Mutating a minibinder against a Limnobacter C40 family peptidase

The target is a C40 family peptidase from Limnobacter, possibly a single domain of it: MTYWAIQYLNKPWVSGGVGPDAFDCWGFVRYIKRHHEGVELPVIAVDGNDPRAVLKAFRQHPELQRYEVLEKNPQPGDVVLMKHSKHPTHCGVWIDADGGGVLHCAQGSGVVFQTLHSLKATGWAGVLFYRLKPEFQKA

The starting binder is: RRFYFFFDVDDKDRFTEENLAKAMAKFSKSLKKILKEDGDDDDDLSDDELDKVYFFYIILYYTAYLD

Modelled complex:
Amino acid sequence: MTYWAIQYLNKPWVSGGVGPDAFDCWGFVRYIKRHHEGVELPVIAVDGNDPRAVLKAFRQHPELQRYEVLEKNPQPGDVVLMKHSKHPTHCGVWIDADGGGVLHCAQGSGVVFQTLHSLKATGWAGVLFYRLKPEFQKA
Amino acid sequence: RRFYFFFDVDDKDRFTEENLAKAMAKFSKSLKKILKEDGDDDDDLSDDELDKVYFFYIILYYTAYLD
């Protein structure tokens, strides 16, 4: 079986990259979810420098309420948030290659695949998995 | 397709992973202060909801400069 993720490996990271030839971290996740799962996340206009506006937008736009948050037992298609310390600052997609790991586009590296062990070894102290609830998944 | 964004960033190249870490730390401190000030109401976020707010912030950060 040809593993579909191979076509993305080593594609470069660029700020604002949305694919297909170059990505930033979220641009890659959006591309994978759209192309391989048929899921399109909407974009919301909000002042990112205004924490009250961000919180209000979060509460008024329940797009992320369609996701559950998990600390373990990832499945292919989960969005993975990664953190060096207290807060997440990077994202990727869980895939089933080589017993499971994260396919992600990192600044400086481009698209790479890393197991949880490799992520920890490169400084990612923690991960969370975000899974679209079954009622919002497409067939 | 055209999206609006409202981050204090003049250039796409400033939307780096290092700058996200700084912005997230500042956002988290401000958010926690807001939630503490409002915490006597029913407005507290669960740990799961707070994690989703951080995910939401990452999405906003990286989509601030689309199209």

Every structure and binding effect described here comes from computer prediction, not laboratory measurement.

The first candidate has tryptophan in place of the binder's Phe27, which rests on the target's Pro51 and Val54, and glutamine in place of Asp51, which touches the target's Leu128 and bonds through its backbone to Tyr130. Upon these mutations, the complex is predicted to form less readily, so the starting binder remains the working design. Both new residues keep the old contacts, and Gln51 adds the target's Val69. Hydrogen bonds shift elsewhere, but the cause is unclear.

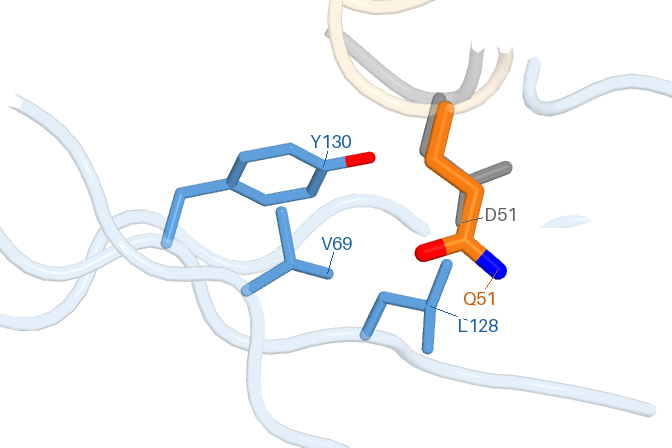
Glutamine in place of Asp51 near the target's Val69, Leu128 and Tyr130, with the old side chain gray, the new one orange and target residues blue. The close-ups each come from a single predicted structure, whose polar contacts are dashed; some don't hold up in repeat predictions, and the text doesn't count them.

Next come phenylalanine in place of Tyr4, which grazes the target's Ala45, and glutamate in place of Asp43, which meets the target's Arg59. As a variant of the working design, this is predicted to bind about equally well, and it is not kept. Phe4 remains peripheral and Glu43 loses Arg59, suggesting that this loop contact matters little.

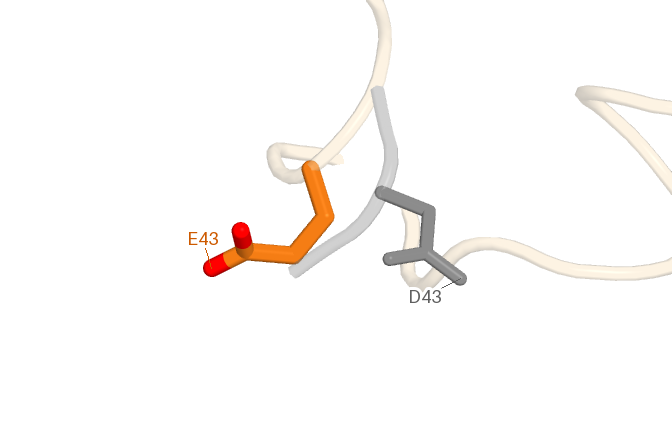
Glutamate in place of Asp43, with the old binder laid onto the new pose and no target residue close enough to draw.

Another candidate puts tyrosine in place of Phe5, which has no lasting contact, and glutamate in place of Asp51, beside the target's Leu128 and Tyr130. When it comes to this pair, predicted binding gets better, and it becomes the working design. Tyr5 makes a backbone hydrogen bond to the target's Asn49, and Glu51 forms a salt bridge with the target's Lys83. Glutamate offers both reach and charge, whereas aspartate is shorter and glutamine neutral, though either mutation could be helping.

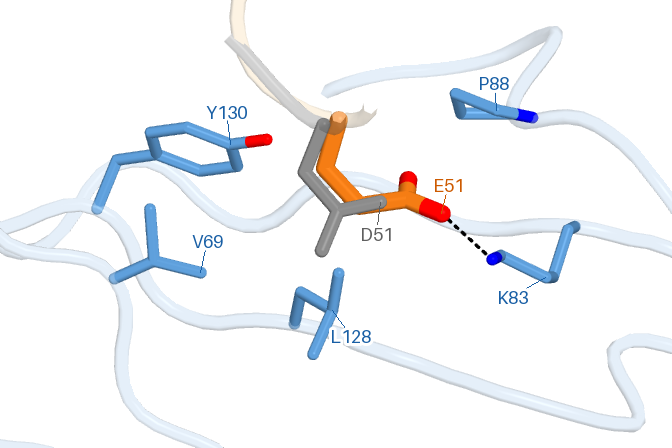
Glutamate in place of Asp51 among the target's Val69, Lys83, Pro88, Leu128 and Tyr130.

Methionine in place of Phe7 and asparagine in place of Asp8 alter residues that meet the target's Gly48 and Asn49, respectively. What they do to predicted binding is leave it about as is, and the working design stays. Both contacts vanish, along with several made by the binder's Phe6, so this loop's exact grip seems dispensable here.

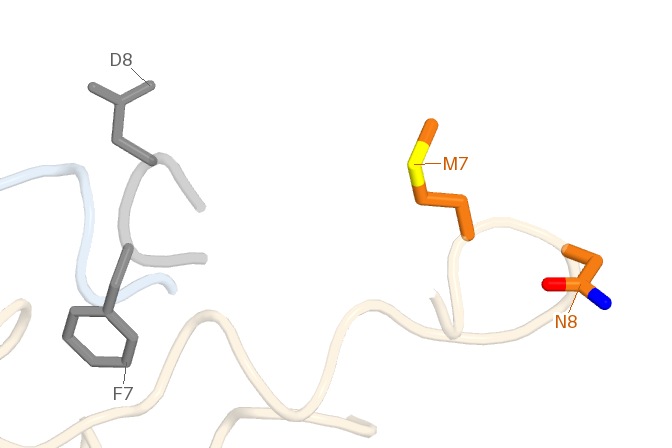
Methionine in place of Phe7 and asparagine in place of Asp8, with the old binder laid onto the new pose and no target residue near enough to show.

Now arginine goes in place of both Tyr4, currently free of the target, and Thr16, which brushes the target's Trp13 and Gln107. The computed result is an improvement on the working design, and both are carried forward. Arg4 makes no lasting contact, but Arg16 lies against Trp13 and hydrogen-bonds to the target's Ser15 and, through its backbone, Gln107. Its long side chain with a polar tip is the likelier contributor.

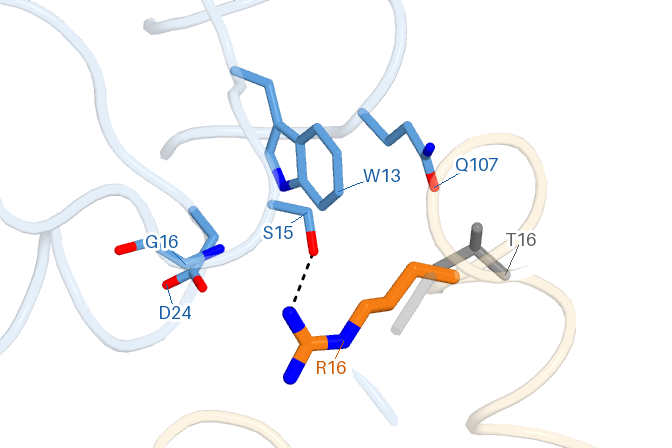
Arginine in place of Thr16, with the target's Trp13, Ser15, Gly16, Asp24 and Gln107.

The next candidate has alanine in place of Asp11, which is clear of the target, and methionine in place of Tyr62, which lies against the target's Asp24, Cys25 and Trp26. For modelled binding, the pair is harmful, and it is dropped. Met62 trades Asp24 for the target's Cys91, the binder shifts, and the Lys83 salt bridge breaks. A flat ring may seat the helix more firmly than a flexible chain.

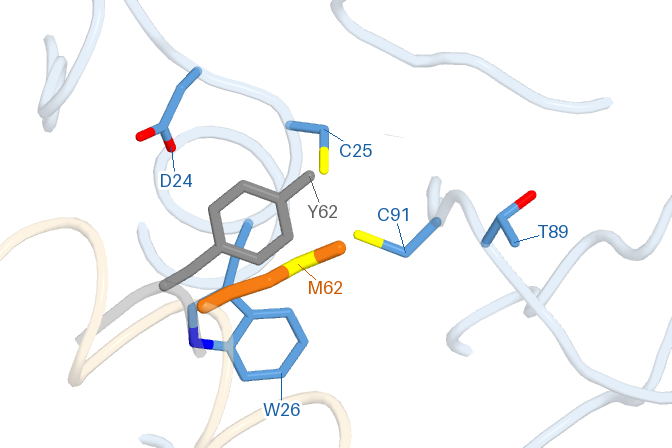
Methionine in place of Tyr62 near the target's Asp24, Cys25, Trp26, Thr89 and Cys91.

Asparagine in place of Met24, which touches the target's His87, comes with methionine in place of Phe56, which nestles among the target's Ile44, Val54, Ala57, Phe58 and Leu64. Upon these mutations, the complex is predicted to form far less readily, and neither is kept. Both retain their neighbors, and Asn24 even bonds to the backbone of the target's Pro88. The contacts do not explain the loss, though methionine may fill this hydrophobic pocket less snugly.

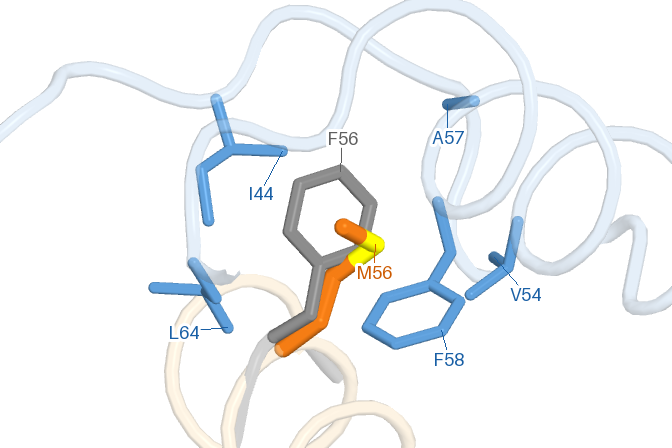
Methionine in place of Phe56 among the target's Ile44, Val54, Ala57, Phe58 and Leu64.

Next are glutamate in place of Arg14, whose backbone bonds to the target's Gln107, and lysine in place of Phe55, which sits among the target's Trp26, Leu64, Val79, Leu81 and Tyr130. This variant is predicted to be a much weaker binder and is discarded. It cannot be reliably placed on the target at all. Burying a charge in a hydrophobic pocket is costly, making Lys55 the main suspect, although Glu14 may contribute.

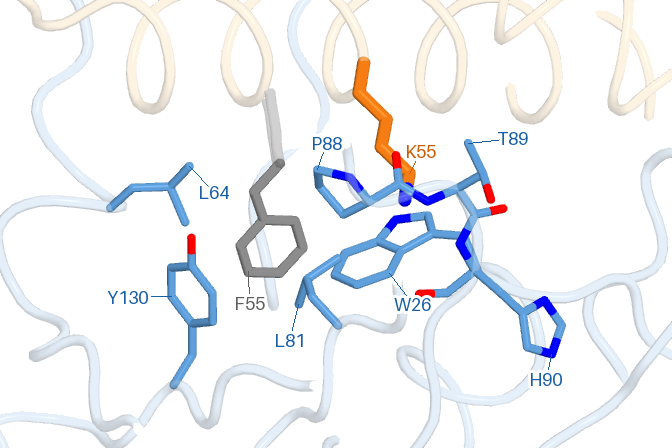
Lysine in place of Phe55, laid onto the earlier design's pose, with the target's Trp26, Leu64, Leu81, Pro88, Thr89, His90 and Tyr130.

Tyrosine in place of Phe55 changes that same pocket residue, alongside isoleucine in place of Leu20, which touches the target's Thr89. Here predicted binding gets much worse, and the working design stands. Ile20 keeps its contact, but Tyr55 leaves the target's Trp26, Leu64 and Val79 for Val69 and Leu128, and the Lys83 salt bridge is lost. Together with the lysine result, this suggests that the pocket resists polar groups, even a hydroxyl.

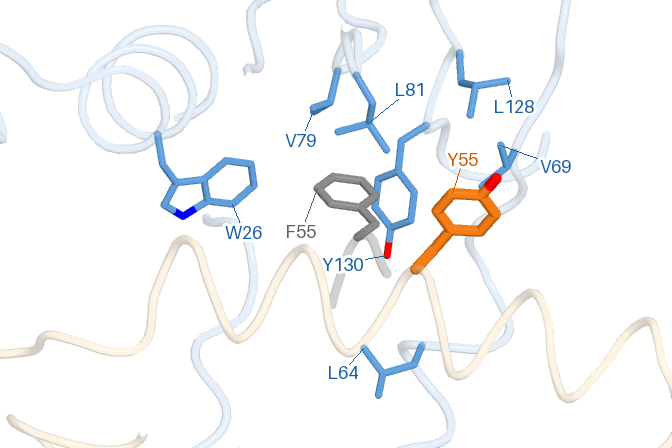
Tyrosine in place of Phe55, with the target's Trp26, Leu64, Val69, Val79, Leu81, Leu128 and Tyr130.

Another candidate has glutamine in place of Asp40, a loop residue without lasting contacts, and valine in place of Leu60, which touches the target's Ile44, Val46 and Val54. The pair strengthens predicted binding and enters the working design. Gln40 stays free, and Val60 gives up Val54, while the binder's Ile59 gains the target's Pro42 and Ile44. The smaller side chain may let the helix settle closer.

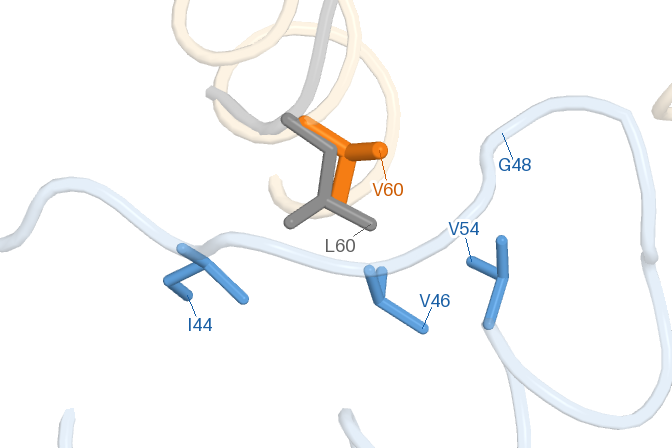
Valine in place of Leu60 beside the target's Ile44, Val46, Gly48 and Val54.

Alanine in place of Phe27, the ring on the target's Pro51 and Val54, is paired with phenylalanine in place of Tyr65, which skims the target's Ser15 and Gly16. The computed result is a large regression from the working design, and both are set aside. Neither new residue holds a contact. Losing the ring's hydrophobic cover is a plausible cause, though losing the tyrosine hydroxyl could also matter.

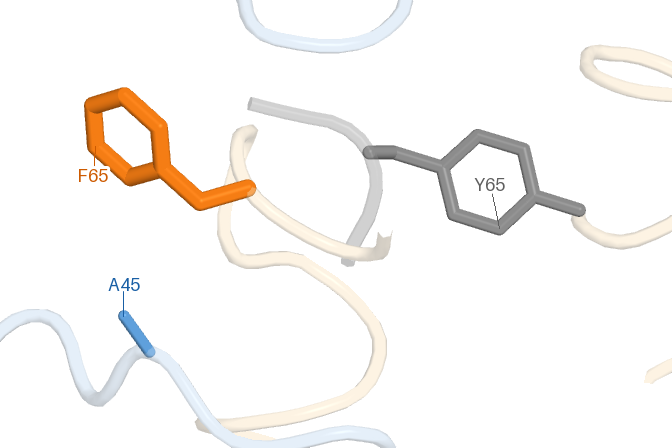
Phenylalanine in place of Tyr65 near the target's Ala45, with the old binder laid onto the new pose.

Next come glutamate in place of Arg4, which holds no contact, and methionine in place of Arg14, with its backbone bond to the target's Gln107. For predicted binding, these are beneficial, and both are carried forward. Met14 keeps the bond, and Glu4 just reaches the target's Asn49. The binder's Phe6 gains the target's Pro51, and Phe7 gains Asn49, so the benefit may come indirectly from a better-seated loop.

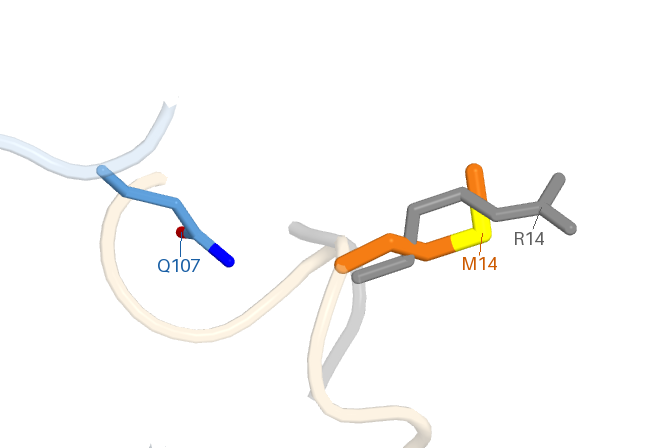
Methionine in place of Arg14 beside the target's Gln107.

Tyrosine goes in place of Phe6, which rests on the target's Asn49 and Pro51, and isoleucine in place of Tyr54, which lies against the target's His87 and Pro88. Upon these mutations, the modelled complex forms far less readily, so the working design is unchanged. Tyr6 keeps only a backbone bond to Asn49, and Ile54 loses His87. Either loss could matter, although the earlier tolerance of a loosened loop points toward position 54.

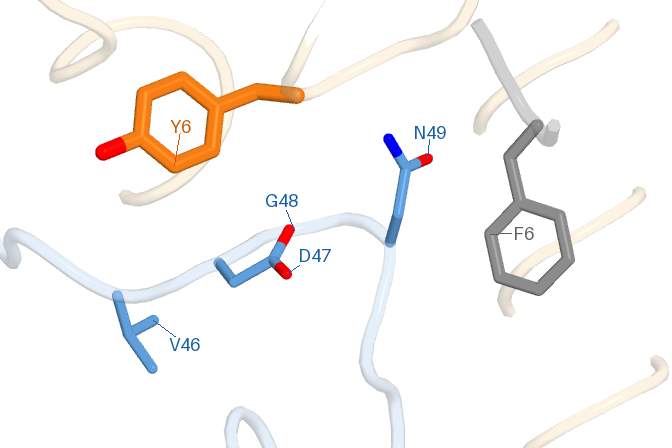
Tyrosine in place of Phe6 near the target's Val46, Asp47, Gly48 and Asn49, with the old binder laid onto the new pose.

The following candidate has leucine in place of Arg16, which engages the target's Trp13, Ser15 and Gln107, and methionine in place of Val60, beside the target's Ile44 and Val46. This variant is expected to be a far weaker binder and is not kept. Leu16 cannot supply the hydrogen bond to Ser15. Met60 reaches the target's Val54, as leucine did, which fits the idea that longer side chains prop the helix away, but the two effects cannot be separated.

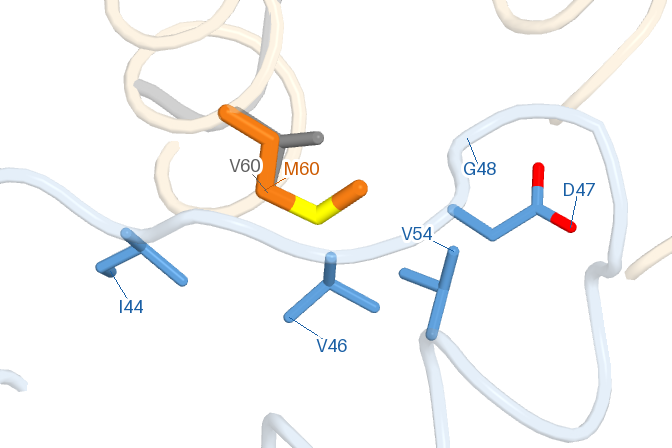
Methionine in place of Val60, with the target's Ile44, Val46, Asp47, Gly48 and Val54.

Glutamate in place of Asp13, which meets the target's Ser15 and Gln107, accompanies methionine in place of Phe56, whose pocket now includes the target's His61. With this pair, predicted binding gets worse, and it is dropped. Glu13 adds the target's Trp13 and a bond to the Ser15 backbone, while Met56 loses the target's Val54 and His61. Methionine here has now accompanied a decline with two different partners, suggesting that the pocket prefers the ring.

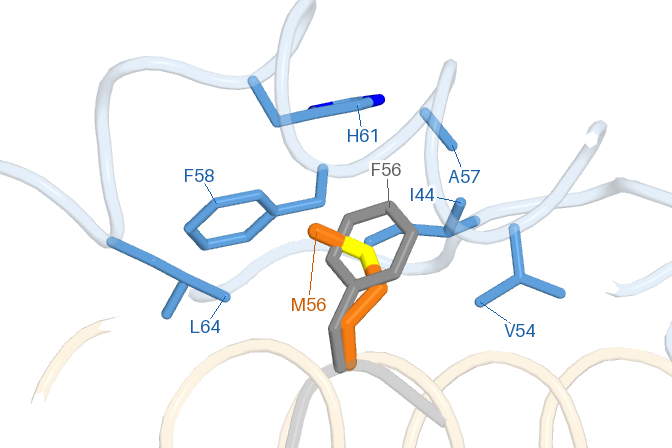
Methionine in place of Phe56 among the target's Ile44, Val54, Ala57, Phe58, His61 and Leu64.

Now tyrosine goes in place of Val53, which touches the target's Phe58, and arginine in place of Tyr62, against the target's Asp24, Cys25 and Trp26. What this does to predicted binding is weaken it greatly, and neither mutation is retained. Tyr53 adds the target's Leu55, while Arg62 forms a salt bridge with Asp24 but loses Cys25. As with methionine, a flexible chain may replace the ring poorly, and Tyr53 may also crowd its site.

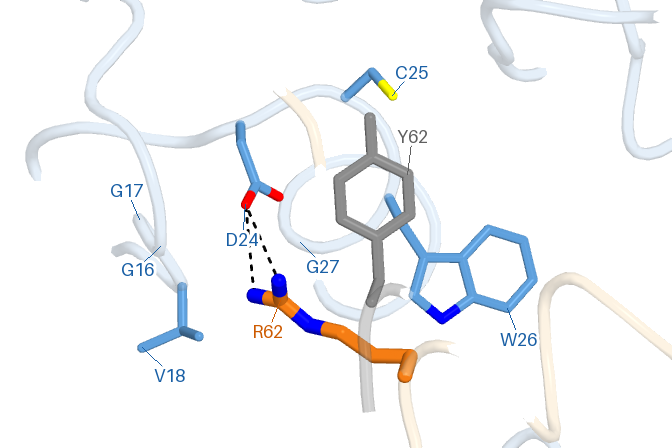
Arginine in place of Tyr62 near the target's Gly16, Gly17, Val18, Asp24, Cys25, Trp26 and Gly27.

Valine in place of Ile34, which touches the target's Pro51 and Arg52, comes with proline in place of Tyr65, lightly against the target's Ser15 and Gly16. The computed outcome is a large regression, and the pair is discarded. Val34 keeps both neighbors, while Pro65 holds no contact. Proline may disrupt the helix end, but since the phenylalanine candidate also fared poorly, the tyrosine itself may matter.

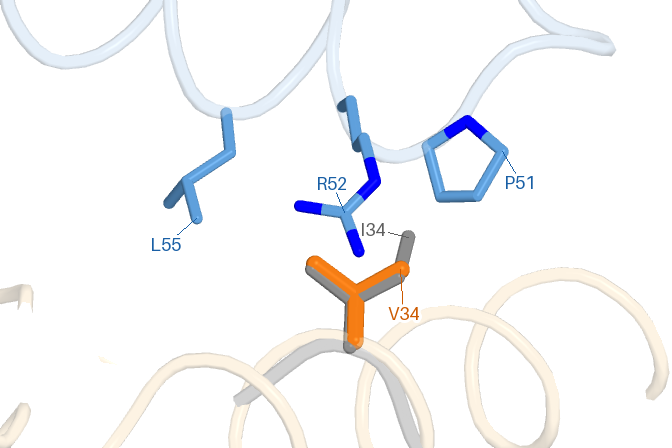
Valine in place of Ile34 beside the target's Pro51, Arg52 and Leu55.

The best design overall carries Glu4, Tyr5, Met14, Arg16, Gln40, Glu51 and Val60. It is predicted to bind far better than the starting binder, with a confidently modelled interface.

Its sequence is: RRFEYFFDVDDKDMFREENLAKAMAKFSKSLKKILKEDGQDDDDLSDDELEKVYFFYIIVYYTAYLD

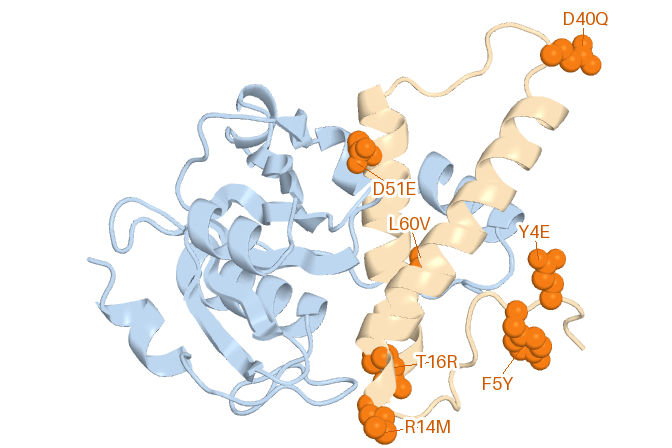
The whole final complex, with the target pale blue, the binder pale orange and side chains that differ from the start as orange spheres.

Because mutations came in pairs, each preference is an inference. The predictions favor a binder whose second helix sets Phe55 into the target's pocket around Trp26, Leu64 and Leu81, and Phe56 among the target's Ile44, Val54 and Phe58. They favor tyrosines at binder positions 54 and 62, against the target's His87 and Trp26 respectively, and a compact valine at 60. On the first helix, they favor keeping Phe27 over the target's Pro51 and Val54.

Around this core, the predictions favor polar side chains with reach: the binder's Glu51 toward the target's Lys83, and its Arg16 toward the target's Trp13 and Ser15. They argue against polar groups at binder position 55, flexible substitutes for the rings at 56 and 62, longer side chains at 60 and, more tentatively, replacing Tyr65.